The target is a LytR C-terminal domain-containing protein from Pseudonocardiaceae.

Target sequence: MPLRVYNNSTITGLAARGAADFEAAGWTVTDTGGYNGRIPVSTVYYREGTAEKDAADFLADAFGLRAQPRFDGIEDSSPGVIVILTKDYQGA

Starting antibody Fv, with heavy chain (HC) and light chain (LC) each numbered sequentially: VH: EVQLVESGGGLVQPGGSLRLSCAASGFTSSVGIMHWVRQAPGKGLEWVASIKPIIGRTSYADSVKGRFTISADTSKNTAYLQMNSLRAEDTAVYYCARRRSSSSTSGQYTLLYWGQGTLVTVSS VL: DIQMTQSPSSLSASVGDRVTITCRASQSIDEFLAWYQQKPGKAPKLLIYSASTLQSGVPSRFSGSRSGTDFTLTISSLQPEDFATYYCQQGLILPITFGQGTKVEIK

This is the structural model for those sequences.
């Protein structure tokens, strides 16, 4: 299950650091970047009713993140799990 | 029903060792992060150690670093705390705890599920 | 490390009283503050998470609020079963840290 990892904080390089942590643990990261919305905690997003839910729950349990269905603010319709990190992310 | 049950507490001399177990049951997902929190008699709560079992990452309070080892057996849904070189100040009730569900906005370390605790007494 | 300073350390109150307990974080923890109730011989019980959200099954007389790094637990009308020790806890980062506790006793 490919991951896309985005930074919803002012912490420089947070998405790249998260991506490195996930890759070190065996996940594949296909994109990193910034996120201009607002989320309360670092969250793993999945498409409801797809195999992404089980993958998102597993990643969230592994790293202590939140898992939620994608919301309308996530415009991307492409398959894969979307991770949005914010300042609560302390690393692996 | 979700349940955490600690075992392995008892009386031990200073410098001795004990191994605590925390058996988890009733959880619907894979093994999440497990924590040990202790409480000395008449005192407050002190975090001791945490494990992220899926990725094998461990963390320890400075007061126990080098003496205690947290581990997990995910096939048994059980966490362990190996306590070596025990000191009188390690005397406490030891609780295991787990966070709220991954769908919660509570933050990573808010503890919803607690065991009943197991008493460790370190005394001559 | 984030220090949690809780006050008062104890208080005496009567059934029906409004009780307020405060907790201050040594640095920003956003809303990631939990409140626990603990009775003698029992494990802590989660009352409030995310500063102000009531855990399922907790009576509505309990409430939490936040102003910056200052957090408040309020019991609007104290009941006999509310005599216990209360702890705040920051849930943002390791090490997990707790306030020292507030013992609420019968007057």
């Amino acid at each position: 299950m490919p991951l896309r990892v985005y930074n919803n904080s002012t912490i420089t390089g947070l998405a790249a650091r998260g991506a490195a942590d996930f890759e070190a643990a065996g996940w594949t990261v296909t994109d990193t970047g910034g996120y201009n919305g607002r989320i309360p905690v670092s969250t793993v997003y999945y498409r409801e009713g797809t195999a992404e839910k089980d993958a998102a729950d597993f990643l969230a349990d592994a790293f202590g993140l939140r898992a939620q269905p994608r919301f309308d603010g996530i415009e991307d319709s492409s398959p894969g799990v979307i991770v949005i990190l914010t300042k609560d992310y302390q690393g692996a | 029903e979700v349940q955490l049950v600690e075992s392995g507490g008892g009386l031990v001399q200073p410098g001795g060792s004990l191994r605590l177990s925390c058996a988890a049951s009733g959880f619907t997902s894979s093994v999440g992060i497990m924590h040990w929190v202790r409480q000395a008699p008449g005192k407050g709560l002190e975090w001791v150690a945490s494990i992220k079992p899926i990725i094998g990452r461990t963390s320890y309070a400075d007061s126990v670093k080098g003496r205690f080892t947290i581990s997990a057996d995910t096939s048994k849904n059980t966490a362990y705390l190996q306590m070596n070189s025990l000191r009188a100040e390690d005397t406490a009730v030891y609780y295991c705890a787990r966070r709220r569900s991954s769908s919660s906005t509570s933050g990573q370390y808010t503890l919803l599920y607690w065991g009943q605790g197991t008493l460790v007494t370190v005394s001559s | 490390d984030i220090q949690m300073t809780q006050s008062p350390s104890s208080l005496s109150a009567s059934v029906g009283d409004r009780v307020t307990i405060t907790c201050r974080a040594s640095q920003s923890i956003d809303e990631f503050l939990a409140w626990y109730q603990q009775k003698p011989g029992k494990a802590p019980k989660l009352l409030i998470y995310s500063a102000s959200t009531l855990q399922s099954g907790v009576p509505s007389r309990f409430s939490g609020s936040r102003s910056g790094t200052d957090f408040t637990l309020t019991i609007s009308s104290l009941q006999p079963e509310d005599f216990a020790t209360y702890y705040c806890q920051q849930g943002l980062i390791l090490p997990i840290t707790f306030g020292q506790g507030t013992k609420v006793e019968i007057k």

All structures and outcomes here are computed predictions, untested by experiment.

## Design 1

Problem: With the starting Fv as the template, what follows from swapping HC S to R at position 29, HC R to W at 99 and LC D to Y at 30?

Solution: The calculation strongly disfavors this design and finds no reliable pose. Salt bridges from HC R99 to target D61 and LC D30 to target K87 cannot survive aromatic replacements, though no single swap can be blamed.

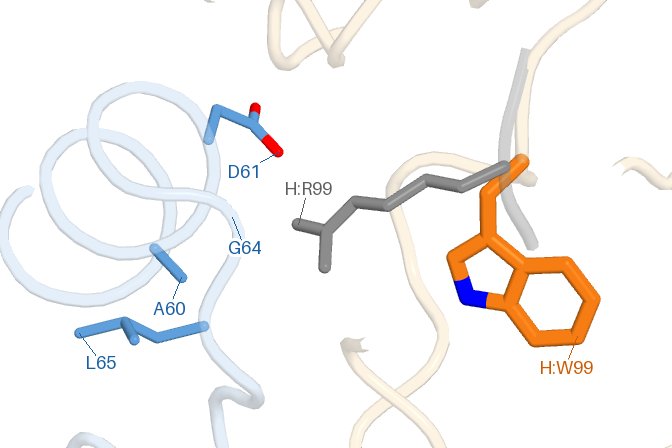
HC R to W at 99, overlaid on the template's pose near target D61 and G64, with the old side chain gray, the new orange and the target blue. In every panel, a dashed line is a polar contact in that particular model; the discussion ignores those that don't recur across predictions.

## Design 2

Problem: What about HC S to G at position 30, HC I to L at 55 and LC I to Y at 93?

Solution: The calculation has no real preference, so the template stays. HC 55 trades target F63 and A92 for A24 and A25, perhaps an even hydrophobic exchange. LC 93 still meets target Q90, and HC 30 makes no lasting contact.

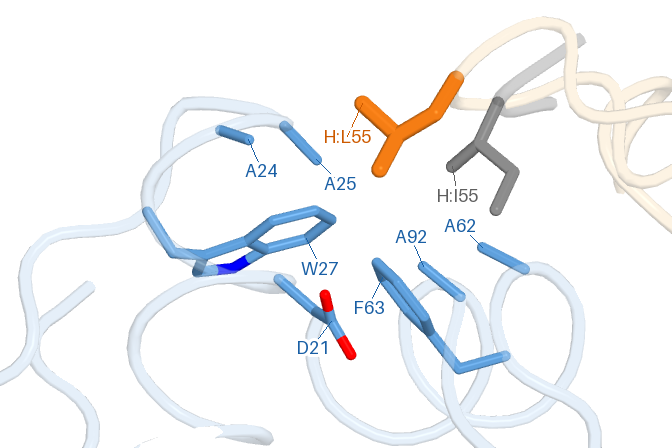
HC I to L at 55, with target A24, A25, F63 and A92.

## Design 3

Problem: Can HC R to K at position 99, in CDR-H3, preserve the interface?

Solution: The swap is disfavored. Arginine pairs with target D61 and hydrogen-bonds to the backbone of G64 and L65, whereas lysine only grazes the latter two. Charge alone seems unable to replace the branched guanidinium group.

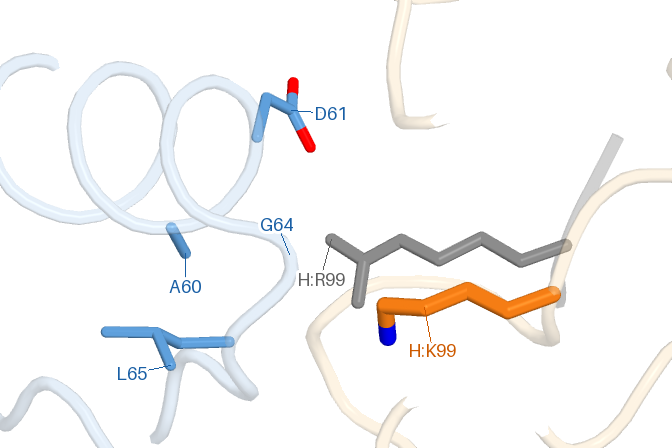
HC R to K at 99, with target D61, G64 and L65.

## Design 4

Problem: How does HC Q to P at position 108 fare?

Solution: It is favored by the calculation and becomes the template. Glutamine rests on target G64, while proline meets the hydrophobic V41 and may stiffen CDR-H3. The gain comes despite lost contacts, including LC D30's salt bridge to target K87.

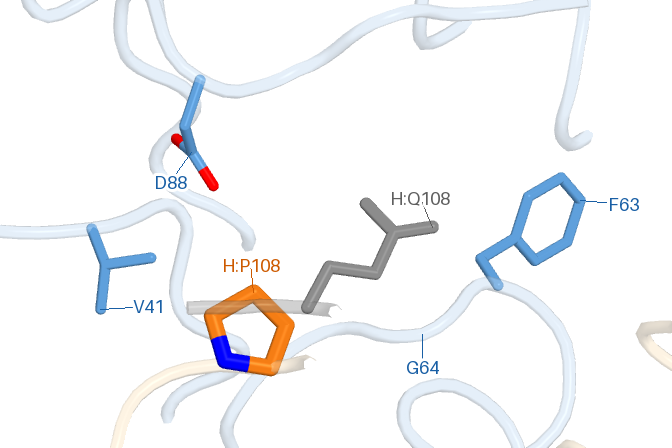
HC Q to P at 108, with target V41 and G64.

## Design 5

Problem: What does LC L to S at position 92, in CDR-L3, do?

Solution: The calculation strongly disfavors it. Leucine lies against target V41 and D88, but serine only brushes D88, probably being too small and polar to fill the space.

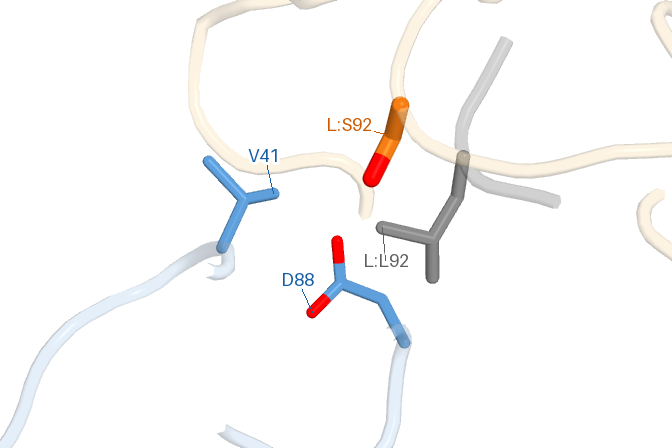
LC L to S at 92, with target V41 and D88.

## Design 6

Problem: What if LC L to S at position 92 comes with LC F to V at 32 and L to F at 94?

Solution: This too is strongly disfavored. LC V32 largely gives up the ring's contact with target P40 and V41, while LC F94 retains a backbone hydrogen bond to target Q90. The serine swap alone already costs heavily.

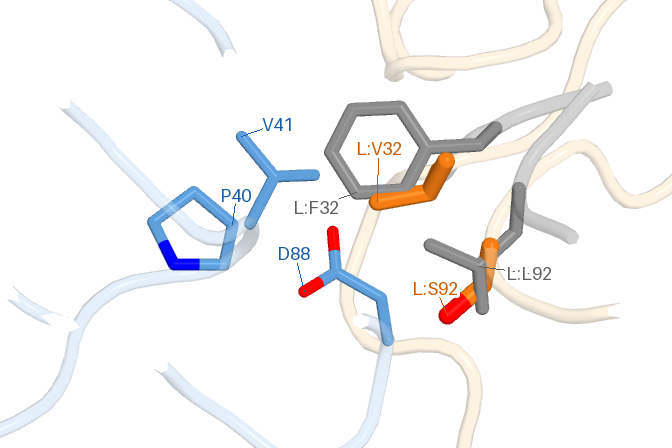
LC F to V at 32 and L to S at 92, with target P40, V41 and D88.

## Design 7

Problem: How do HC K to I at position 52, HC I to F at 55 and LC F to K at 32 combine?

Solution: They are strongly disfavored, and the pose is uncertain. Both HC positions touch target F63 in the template. A charge facing nonpolar target P40 and V41 may hurt, but the effects cannot be separated.

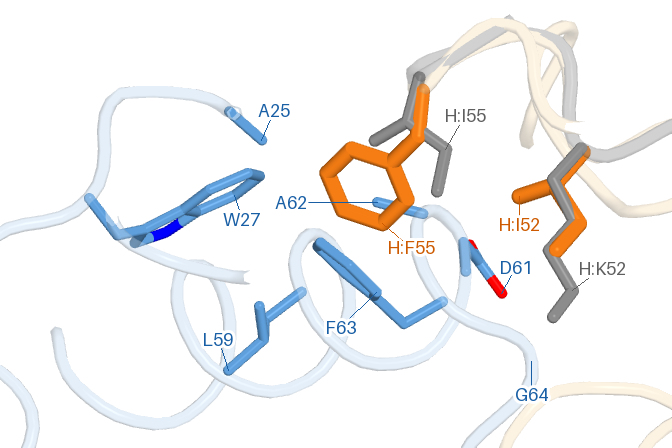
HC K to I at 52 and I to F at 55, overlaid on the template's pose near target A62 and F63.

## Design 8

Problem: What happens with HC I to R at position 55, in CDR-H2?

Solution: The calculation strongly disfavors the swap. Arginine leaves target A62 and F63 for A24, and HC P108 loses target V41. This greasy helical patch probably suits a long, charged side chain poorly.

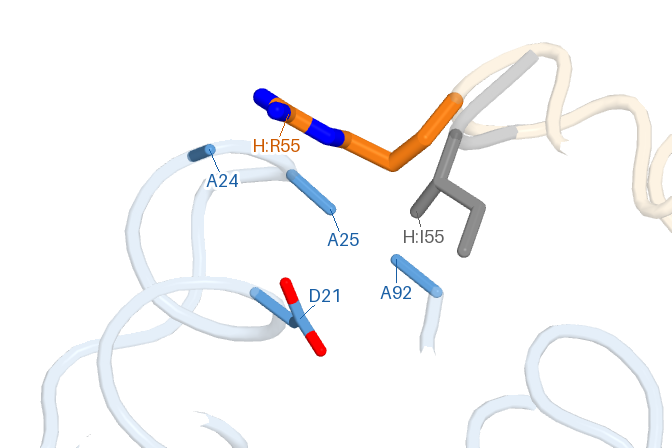
HC I to R at 55, with the template overlaid on the new pose near target D21, A24 and A25.

## Design 9

Problem: What results from three HC swaps, I to Y at position 55, R to H at 99 and P to L at 108?

Solution: The design is strongly disfavored, with no dependable pose. All three positions touch the target in the template. Histidine probably cannot reproduce arginine's bonds to target A60, D61 and L65, but its share is unknown.

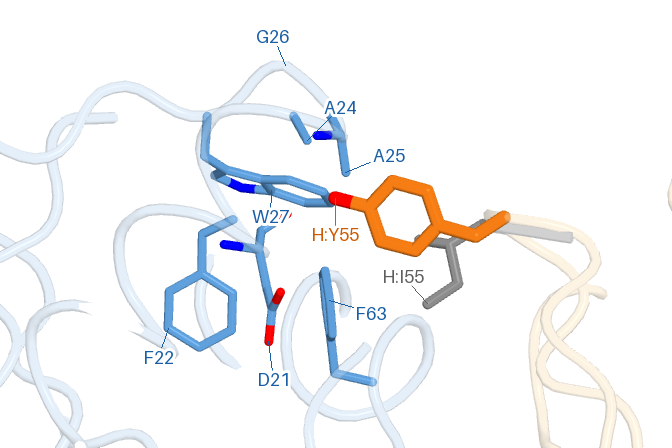
HC I to Y at 55, overlaid on the template's pose near target A24, A25 and F63.

## Design 10

Problem: What about HC R to K at position 57, S to R at 102 and S to N at 106?

Solution: The calculation disfavors them. Yet HC R102 keeps its backbone bond to target A67 and adds salt bridges to D57 and D61, while HC K57 gains a hydrogen bond to target A92. HC 106 stays clear. The contacts leave the decline unexplained.

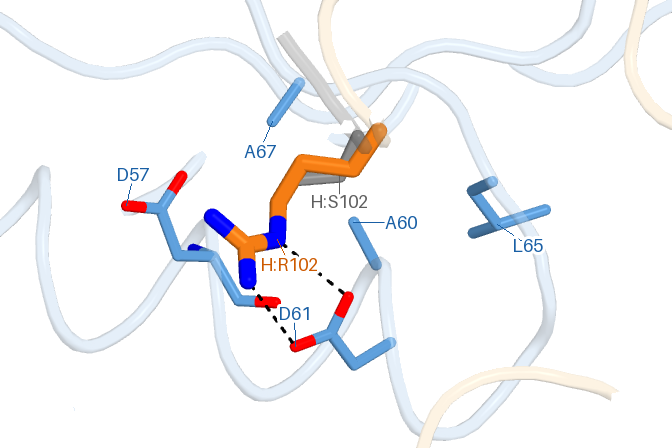
HC S to R at 102, with target D57, D61 and A67.

## Design 11

Problem: How do HC S to T at position 102, HC S to Y at 103 and LC D to T at 30 fare?

Solution: They are disfavored. LC T30 settles against target P40, but CDR-H3 loses its backbone hydrogen bonds to target A67 and Q68. The replacements may pull the loop off this strand.

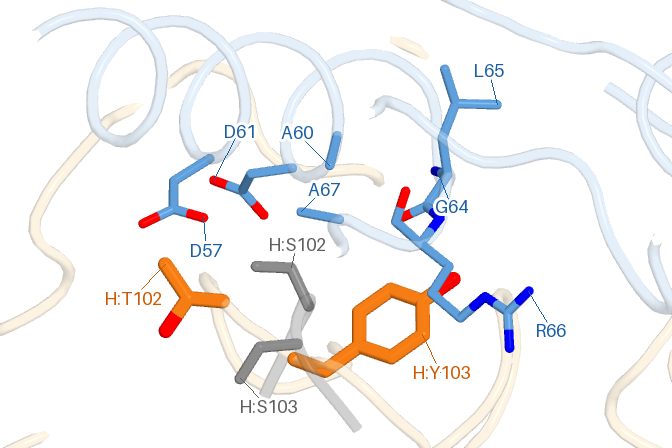
HC S to T at 102 and S to Y at 103, with target D57, R66 and A67.

## Design 12

Problem: What is the effect of HC S to L at position 104?

Solution: It is strongly disfavored by the calculation. Either residue only skims target R66 and Q68, but neighboring HC S103 loses its bond to Q68, and HC I55 loses target A62. The added bulk may shift the loop.

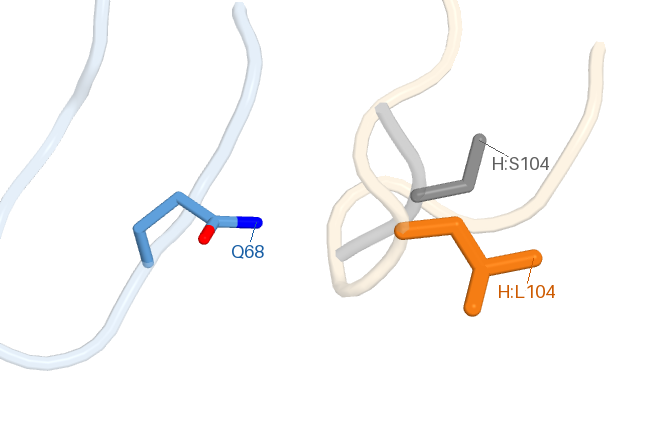
HC S to L at 104, with target Q68.

## Design 13

Problem: What follows from HC K to I at position 52, HC T to S at 105 and LC G to S at 91?

Solution: The calculation favors the trio, making it the template. HC I52 gives up lysine's hydrogen bond to target F63 but packs against F63 and Q90. HC I33 also reaches F63, while HC R99 loses its salt bridge. The new serines make little or no contact. Better hydrophobic packing is plausible, but no swap is isolated.

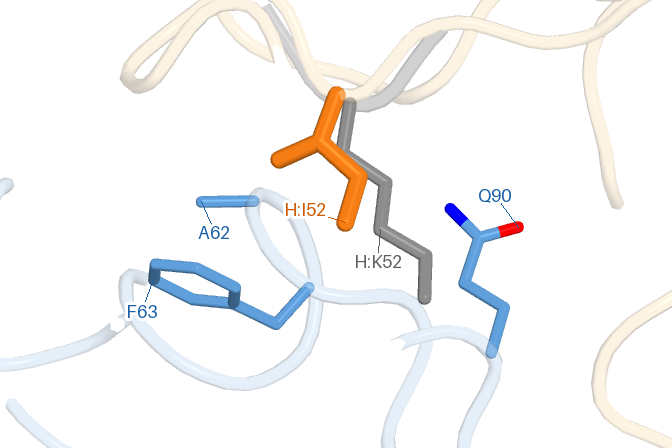
HC K to I at 52, with the previous template overlaid on the new pose near target A62, F63 and Q90.

## Design 14

Problem: How does LC L to P at position 94 compare?

Solution: The swap is disfavored. Contact moves from target Q90 to G91, and LC L92 loses target D88. Proline may bend CDR-L3 out of position.

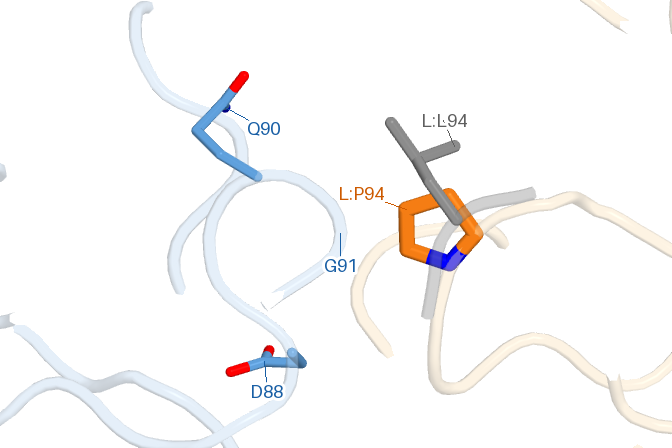
LC L to P at 94, with target D88, Q90 and G91.

## Design 15

Problem: What about HC S to D at position 106, with LC F to V at 32 and L to F at 94?

Solution: The calculation disfavors the combination. LC F94 still covers target Q90, and HC D106 merely grazes target V41. LC V32 loosens contact with target P40 and V41, a possible cause.

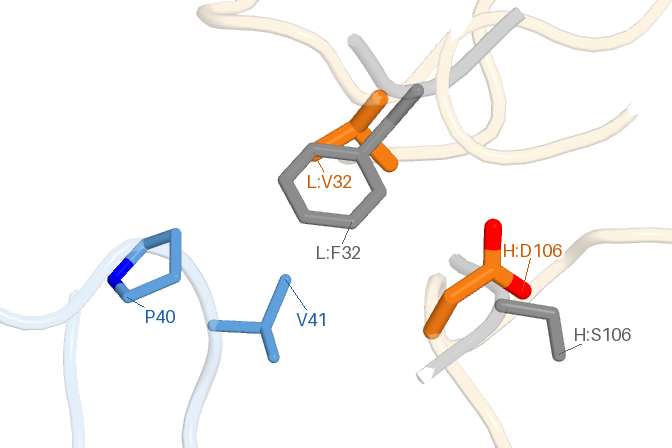
LC F to V at 32 and HC S to D at 106, with target P40 and V41.

## Design 16

Problem: How do LC F to V at position 32, L to S at 92 and L to F at 94 behave on this template?

Solution: They are strongly disfavored. LC V32 holds target P40 and V41, but LC S92 and F94 no longer pack against target D88 and Q90, and HC S102 loses its bond to target A67. The steeper fall than in design 15 again suggests that LC L92 matters.

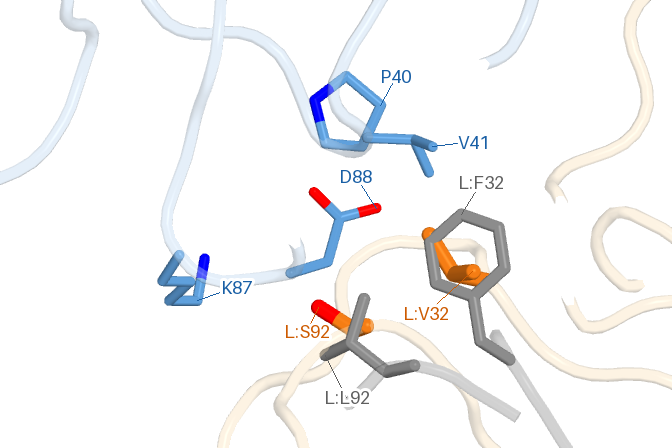
LC F to V at 32 and L to S at 92, with target P40, V41, K87 and D88.

## What the predictions favor

Design 13 is the best overall, strongly favored over the start, with a moderately confident predicted interface. It carries HC P108, I52 and S105, and LC S91.

Final sequence: VH: EVQLVESGGGLVQPGGSLRLSCAASGFTSSVGIMHWVRQAPGKGLEWVASIIPIIGRTSYADSVKGRFTISADTSKNTAYLQMNSLRAEDTAVYYCARRRSSSSSSGPYTLLYWGQGTLVTVSS VL: DIQMTQSPSSLSASVGDRVTITCRASQSIDEFLAWYQQKPGKAPKLLIYSASTLQSGVPSRFSGSRSGTDFTLTISSLQPEDFATYYCQQSLILPITFGQGTKVEIK

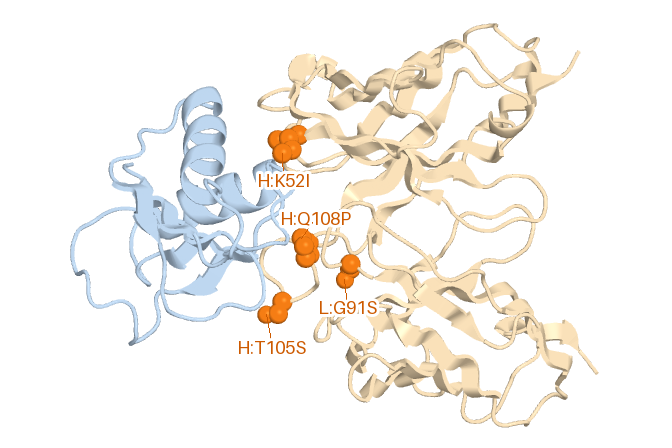
The final complex, with the target pale blue, the binder pale orange and changed side chains as orange spheres.

The predictions favor nonpolar HC residues at 31, 33, 52, 54 and 55 over the target's helical patch of A25, F58, A62 and F63. In CDR-H3, they favor R99 bonding to the target backbone, small serines at 102 to 104 beside the strand around target A67, and proline at 108. On the LC, they favor F32 against target P40 and V41, L92 against D88, and L94 against Q90.

The single swaps to avoid are lysine at HC 99, arginine at HC 55, leucine at HC 104, serine at LC 92 and proline at LC 94. Packing and backbone hydrogen bonds appear to matter more than additional salt bridges.